# Designing a nanobody against a HEPN domain-containing protein from Sedimentibacter

Target sequence: MATYLEIAENEYKFLIETLEIGDYANVAYKSQQASEKYLKHLVEIKGEPSKNVRELLHTHSLQSLYRYLKNTLDIEIELDISELSLLTSLYYDVRYPNINYFIPDKREAMLYIEITKEIRRKVLAIIEE

Starting nanobody, numbered sequentially along its chain like the target: EVQLVESGGGTVQPGGSLRLSCEVSGTNFNAIAMGWDRQAPGKQRELVATILPNGIAAYADSVKGRFAISRDKDKNTVYLEMNNLKPEDTAVYYCDVSRLGTRDRPREESWGQGTQVTVSS

Backbone model:
């Protein structure tokens, strides 16, 4: 069974290739998915088993995962809530034909990748402590 | 109404350095992405660098390692430090402010008038 970290790393490594072929909607989606899995990995390895944690691990909300890590577990990780909310919206807004659907441009995709890289860097630093 | 005032352009020799500045007013500086685009004669405008309020930055491949974008929230200013300048960096440089697009809030971009950078011997 793959860990959240293994899944996150696999999705992360394909971001650059996806950007290069111009599939910016998938860059957006995979950026959210990788970030979600990085944060879920910390919740799983640092959190205490509970019904609340099991329910939290089903979320796509990056800000909910972050608030648990920061406020409940008091983990020293600094992430921007507005950026987490932005990435969270990409799970829904680039996948389904709905009122919020849009196709990102290259600048947006590049920024999503950079946000994901920062999240990855901070998560990996905590894992290696 | 967003207003952008660019400065810092000029003529330098290859290998030289310049620092561009862009002072922003008429918007919430802490809620937007800012950046620099450039356009050489006869070429399309291209992204040079962009930065989020928290300092996360992205760069075009052609300028990585040579250019650095930064922001000063106290002065509502974004900077582009350009080092090891090459003739191919010659262009008009435009400051931009943008809000990343969503369905409810389309992309919003505003541009300055531009500042000329010329790299020649």

Every structure and every change in binding described here was predicted by computation, and none was measured.

## Mutant 1: T50W

Binder Thr50, in CDR2, rested against target Arg107 and Leu111. The T50W variant was predicted to be far less able to bind the target. No reliable binding geometry emerged, probably because the space that accommodated threonine could not take a bulky indole ring.

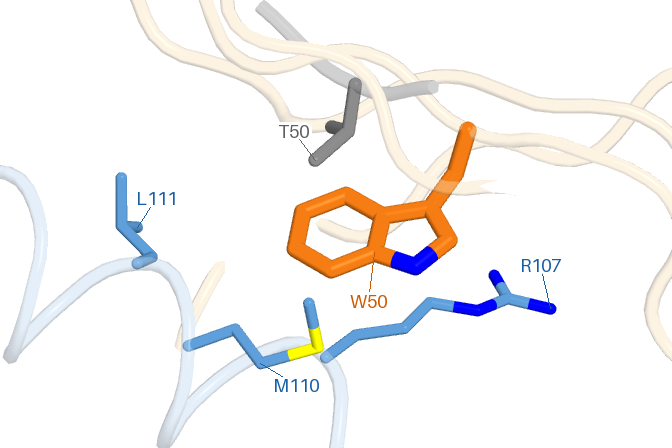
T50W beside target Arg107, Met110 and Leu111, with the old side chain in gray, the new one in orange and target residues in blue. Only one of the repeated predictions is pictured each time, with dashes for its possible hydrogen bonds; only those that persist from model to model count as bonds in the text.

## Mutant 2: N54L/D104P

Binder Asn54, in CDR2, hydrogen-bonded to target Glu83, while binder Asp104, in CDR3, had no lasting contact. Taken as a pair, the edits appeared to disfavor predicted binding, and the nanobody could not be placed with confidence. Leucine's side chain cannot donate a hydrogen bond to a carboxylate, and proline restricts a loop's backbone, so either could have been responsible.

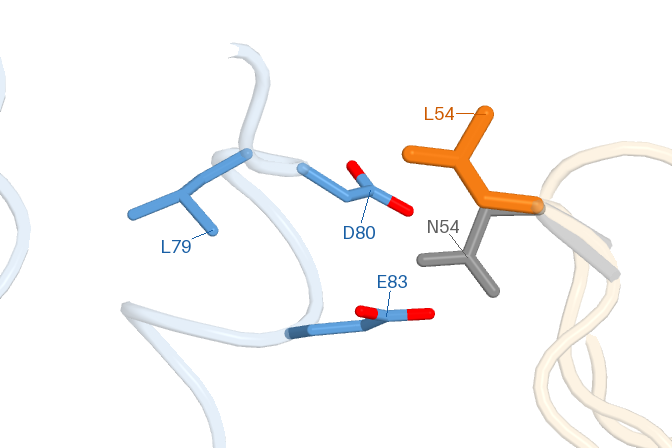
N54L near target Leu79, Asp80 and Glu83.

## Mutant 3: L52Y/R107N

Binder Leu52, in CDR2, lay against target Glu83, Leu111 and Ile115. Binder Arg107, in CDR3, formed salt bridges with target Asp105 and Glu108. With both edits installed, the nanobody was expected to be a far inferior binder, and its position on the target became uncertain. Tyrosine may have fitted the largely aliphatic patch poorly, while asparagine gave up the charge that complemented the acidic residues.

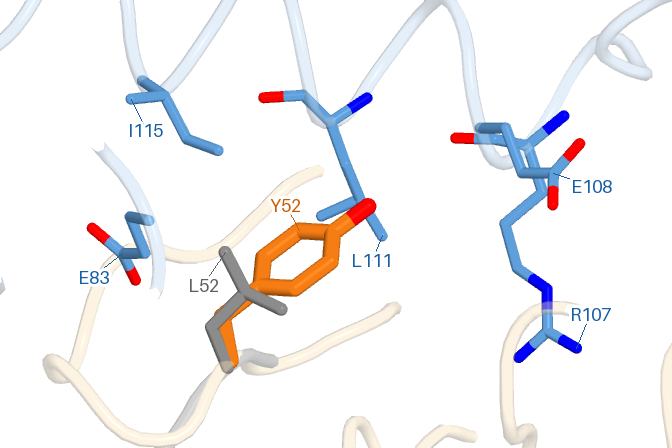
L52Y, laid onto the earlier design's pose, with target Glu83, Leu111 and Ile115.

## Mutant 4: R103L/R107W

Binder Arg103, in CDR3, hydrogen-bonded to the backbone of target Ile99 and Tyr101 and leaned on target Asn100 and Tyr101. Binder Arg107 paired with target Asp105 and Glu108. Grafting both edits onto the best design so far, still the starting one, greatly loosened its predicted grip and left no trustworthy model of the complex. Hydrophobic side chains cannot replace salt bridges, a plausible cause, although the two edits were not separated.

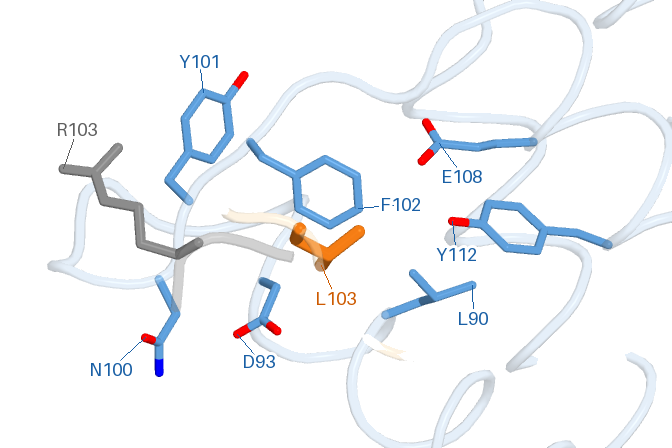
R103L, laid onto the earlier design's pose, near target Asp93, Asn100, Tyr101 and Phe102.

## Mutant 5: E109Y

Binder Glu109, in CDR3, formed a salt bridge with target Arg107 but also sat close to the like charge of target Asp105. The E109Y variant was predicted to be far better able to bind, and it became the best design so far.

Tyr109 hydrogen-bonded to target Asp105 and lay against both that residue and target Arg107. Elsewhere, binder Arg103 gained a hydrogen bond to the backbone of target Tyr91. The likely lesson is that a salt bridge can be worth giving up when it comes with repulsion: neutral tyrosine could engage both of these oppositely charged neighbors.

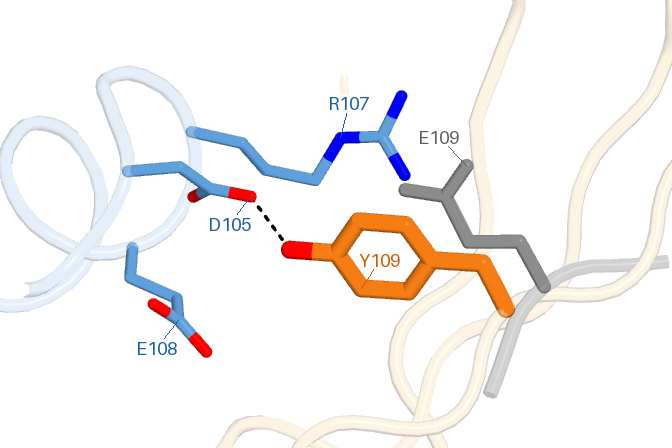
E109Y with target Asp105, Arg107 and Glu108.

## Mutant 6: L52Q/Y109N

Binder Leu52 touched target Glu83, Leu111 and Ile115, and the new binder Tyr109 engaged target Asp105 and Arg107. Together, these edits appeared to disfavor predicted binding strongly, and no convincing docked arrangement was found. Glutamine put a polar amide on a mostly hydrophobic patch, and asparagine lacked tyrosine's reach and broad ring. Either loss of packing might explain the result.

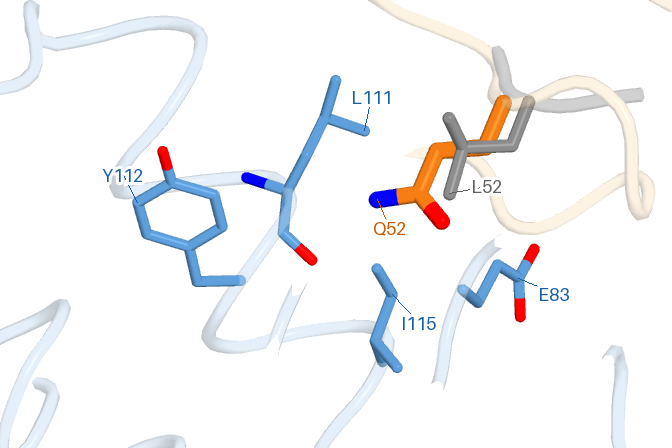
L52Q, laid onto the earlier design's pose, with target Glu83, Leu111, Tyr112 and Ile115.

## Mutant 7: R107E

Binder Arg107 lay against target Asp105 and Glu108, formed salt bridges with them and hydrogen-bonded to the backbone of target Ile103. With R107E installed, the nanobody was expected to be a far inferior binder, with no dependable placement on the target. Reversing the charge presumably turned attraction into repulsion. This single edit also supported the idea that losing this arginine contributed in mutants 3 and 4.

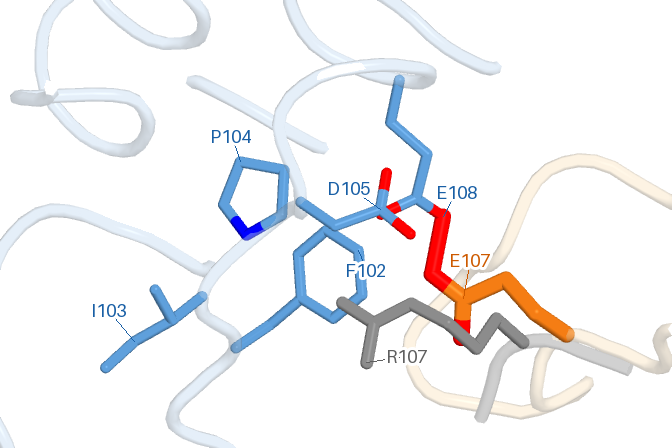
R107E near target Ile103, Asp105 and Glu108.

## Mutant 8: N54S/R103A

Binder Asn54 hydrogen-bonded to target Glu83, while binder Arg103 now bonded to the backbone of target Tyr91 and rested on target Phe102. Grafting N54S/R103A onto the best design so far improved its predicted grip, and both edits were carried forward alongside E109Y.

Ser54 preserved the hydrogen bond to target Glu83, which leucine's side chain could not have made. Ala103 settled against target Asp93 and hydrogen-bonded to it through the binder's backbone. Shorter side chains may have kept useful contacts with less flexibility to lose on binding, but neither edit could be credited alone.

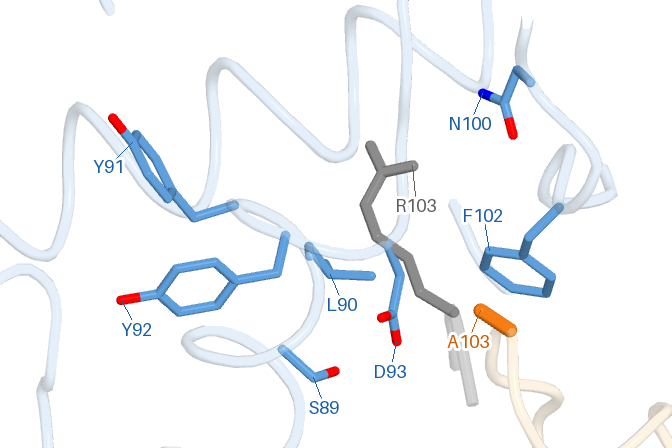
R103A near target Tyr91, Asp93 and Phe102.

## Mutant 9: A58M

Binder Ala58, in CDR2, sat against target Met110. The A58M variant was predicted to be less able to bind.

Met58 reached target Leu111 as well as Met110. Binder Ile32 gained contact with target Ser82, and binder Pro53 and the backbone of binder Ser54 with target Glu83. However, binder Leu47 lost its packing against target Met110, as did binder Ala103 against target Asp93 and binder Tyr109 against target Asp105. The longer side chain may have shifted the whole nanobody, trading established contacts for less useful ones.

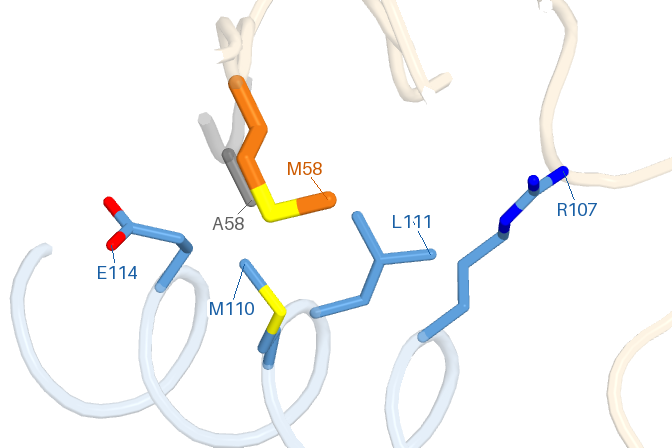
A58M with target Arg107, Met110, Leu111 and Glu114.

## Mutant 10: A33V/R105Q

Neither binder Ala33, in CDR1, nor binder Arg105, in CDR3, had a persistent contact with the target. As a pair, the edits appeared neutral for predicted binding and were not kept. Val33 only grazed target Leu111, and Gln105 remained unengaged, so the interface probably changed too little to matter.

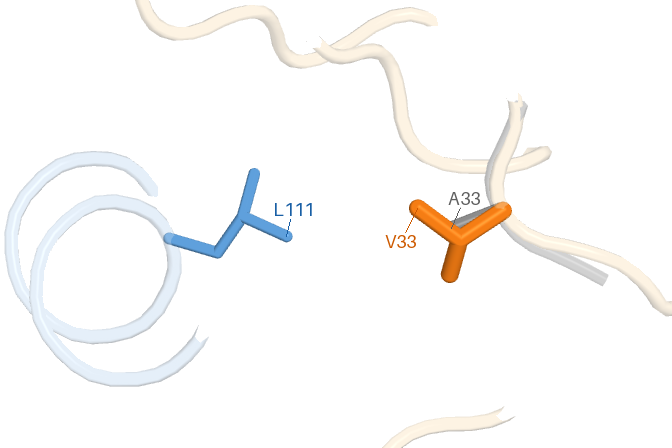
A33V beside target Leu111.

## Mutant 11: A33V

Here the same edit to binder Ala33, which had no regular target partner, was made alone. With A33V installed, the nanobody was expected to be a roughly equivalent binder, so alanine stayed. Val33 again brushed target Leu111, while binder Tyr109 lost its packing against target Asp105. Comparison with mutant 10 suggested that R105Q had also had little effect.

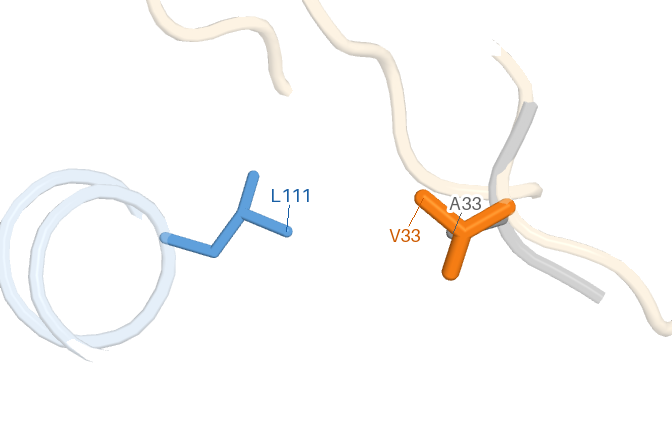
The single edit A33V next to target Leu111.

## Mutant 12: S98A

Binder Ser98, in CDR3, had hydrogen-bonded to target Arg107 in the starting design but now only skimmed it. Grafting S98A onto the best design so far left its predicted grip essentially unchanged, and the edit was set aside. Ala98 nestled against target Arg107, which suggested that the hydroxyl was dispensable by this stage.

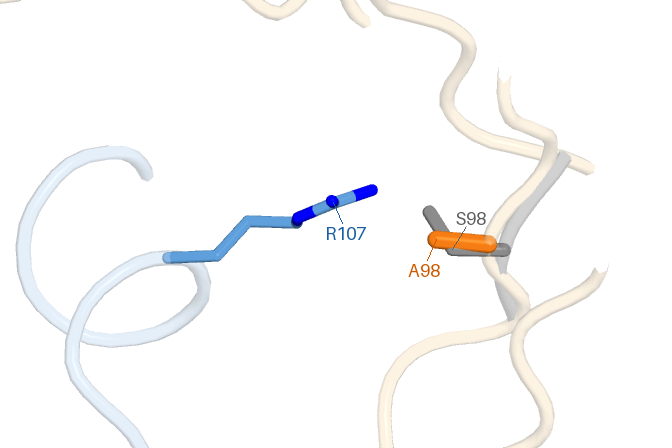
S98A beside target Arg107.

## Mutant 13: M34L

Binder Met34, in CDR1, made no sustained contact with the target. The M34L variant was predicted to be about as able to bind and was not adopted. Leu34 made none either, as might be expected of a conservative hydrophobic swap outside the contact surface.

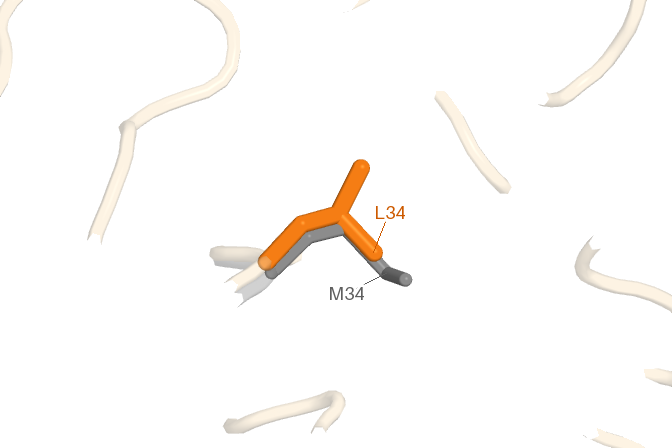
M34L, with no target residue close enough to be drawn.

## Mutant 14: D104T

Binder Asp104 had no consistent partner on the target. Taken on its own, D104T appeared neutral for predicted binding and was left behind. Thr104 made only glancing contact with target Asn100. The aspartate's charge therefore seemed unnecessary, although this did not show whether the proline in mutant 2 was tolerable.

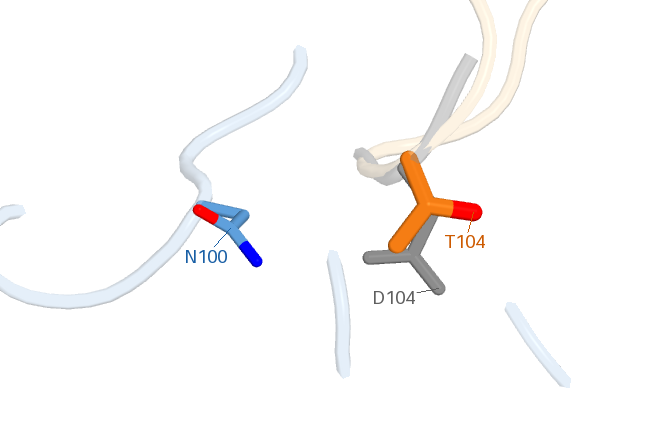
D104T near target Asn100.

## Mutant 15: A103K

Binder Ala103 touched target Asp93 and hydrogen-bonded to it through the binder's backbone. With A103K installed, the nanobody was expected to be a roughly equivalent binder, and alanine was retained. Lys103 bonded instead to the backbone of target Tyr91, as arginine once had. One contact apparently compensated for another, so a small side chain did not seem essential here.

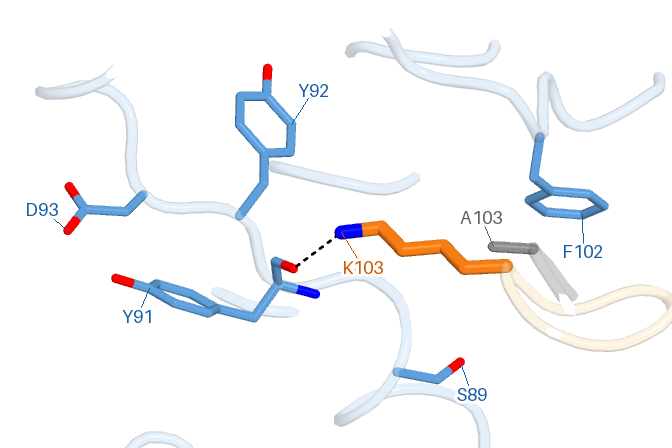
A103K near target Tyr91, Asp93 and Phe102.

## Mutant 16: L100K/A103W

Binder Leu100, in CDR3, lay against target Glu108 and Leu111, and binder Ala103 engaged target Asp93. Grafting both edits onto the best design so far greatly loosened its predicted grip.

Lys100 now formed a salt bridge with target Asp93 and touched target Phe102. Trp103 rested on target Tyr101, with a hydrogen bond between their backbones. Meanwhile, binder Gly101 lost its backbone hydrogen bond to target Glu108, and binder Tyr109 its packing against target Asp105. CDR3 seemed to have rearranged toward new partners at the expense of better ones, though either edit could have driven this.

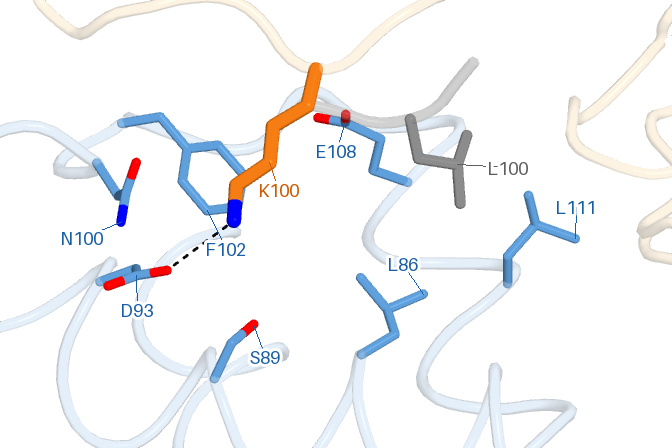
L100K with target Asp93, Phe102, Glu108 and Leu111.

## Mutant 17: Y59H

Binder Tyr59, in CDR2, made only slight contact with target Met110. The Y59H variant was predicted to be about as able to bind and was not kept. His59 was similarly peripheral, which probably explained the result, and a regained contact between binder Thr50 and target Arg107 brought no evident benefit.

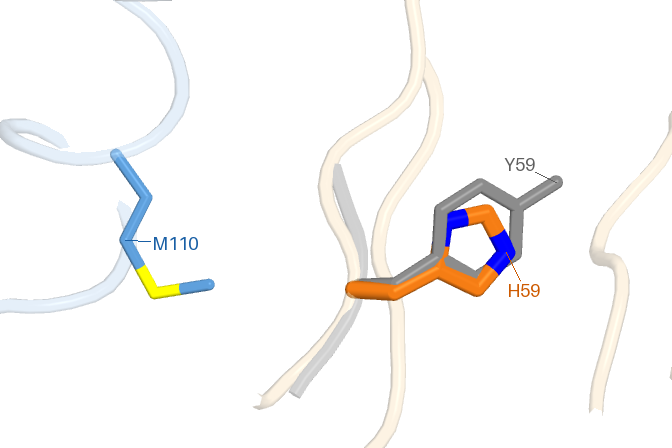
Y59H beside target Met110.

## What the predictions favor on this target

The best design overall was mutant 8, carrying N54S/R103A/E109Y. It was predicted to bind far better than the starting nanobody, with a confidently modelled interface.

Final sequence: EVQLVESGGGTVQPGGSLRLSCEVSGTNFNAIAMGWDRQAPGKQRELVATILPSGIAAYADSVKGRFAISRDKDKNTVYLEMNNLKPEDTAVYYCDVSRLGTADRPREYSWGQGTQVTVSS

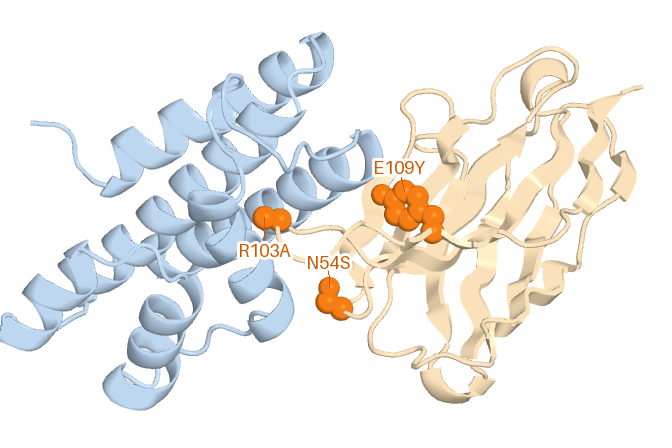
The whole final complex, with the target in pale blue, the binder in pale orange and side chains that differ from the start as orange spheres.

The predictions favored aliphatic side chains over the helical surface around target Met110, Leu111 and Ile115, supplied by binder Leu47, Leu52, Ile56 and Leu100. Small residues suited binder positions 50 and 58. At the edge of this patch, target Glu83 appeared to prefer a hydrogen-bond donor such as binder Ser54.

They also favored matching the local charges. Binder Arg107 complemented target Asp105 and Glu108, while binder Asp96 and the framework residue Asp37 paired with target Arg107. Neutral tyrosine at binder position 109, hydrogen-bonded to target Asp105, gave the clearest predicted gain. The backbones of binder Gly101 and Ala103 held target Glu108 and Asp93, respectively, although lysine served about as well at position 103.

The changes to avoid, by these predictions, were added bulk at binder positions 50 and 58 and an acid at binder position 107 or 109. Replacing binder Leu52 or Leu100 also looked risky, though this was tested only alongside other edits. The peripheral edits tried at binder positions 33, 34, 59, 104 and 105 generally made little predicted difference, with proline at 104 left unresolved.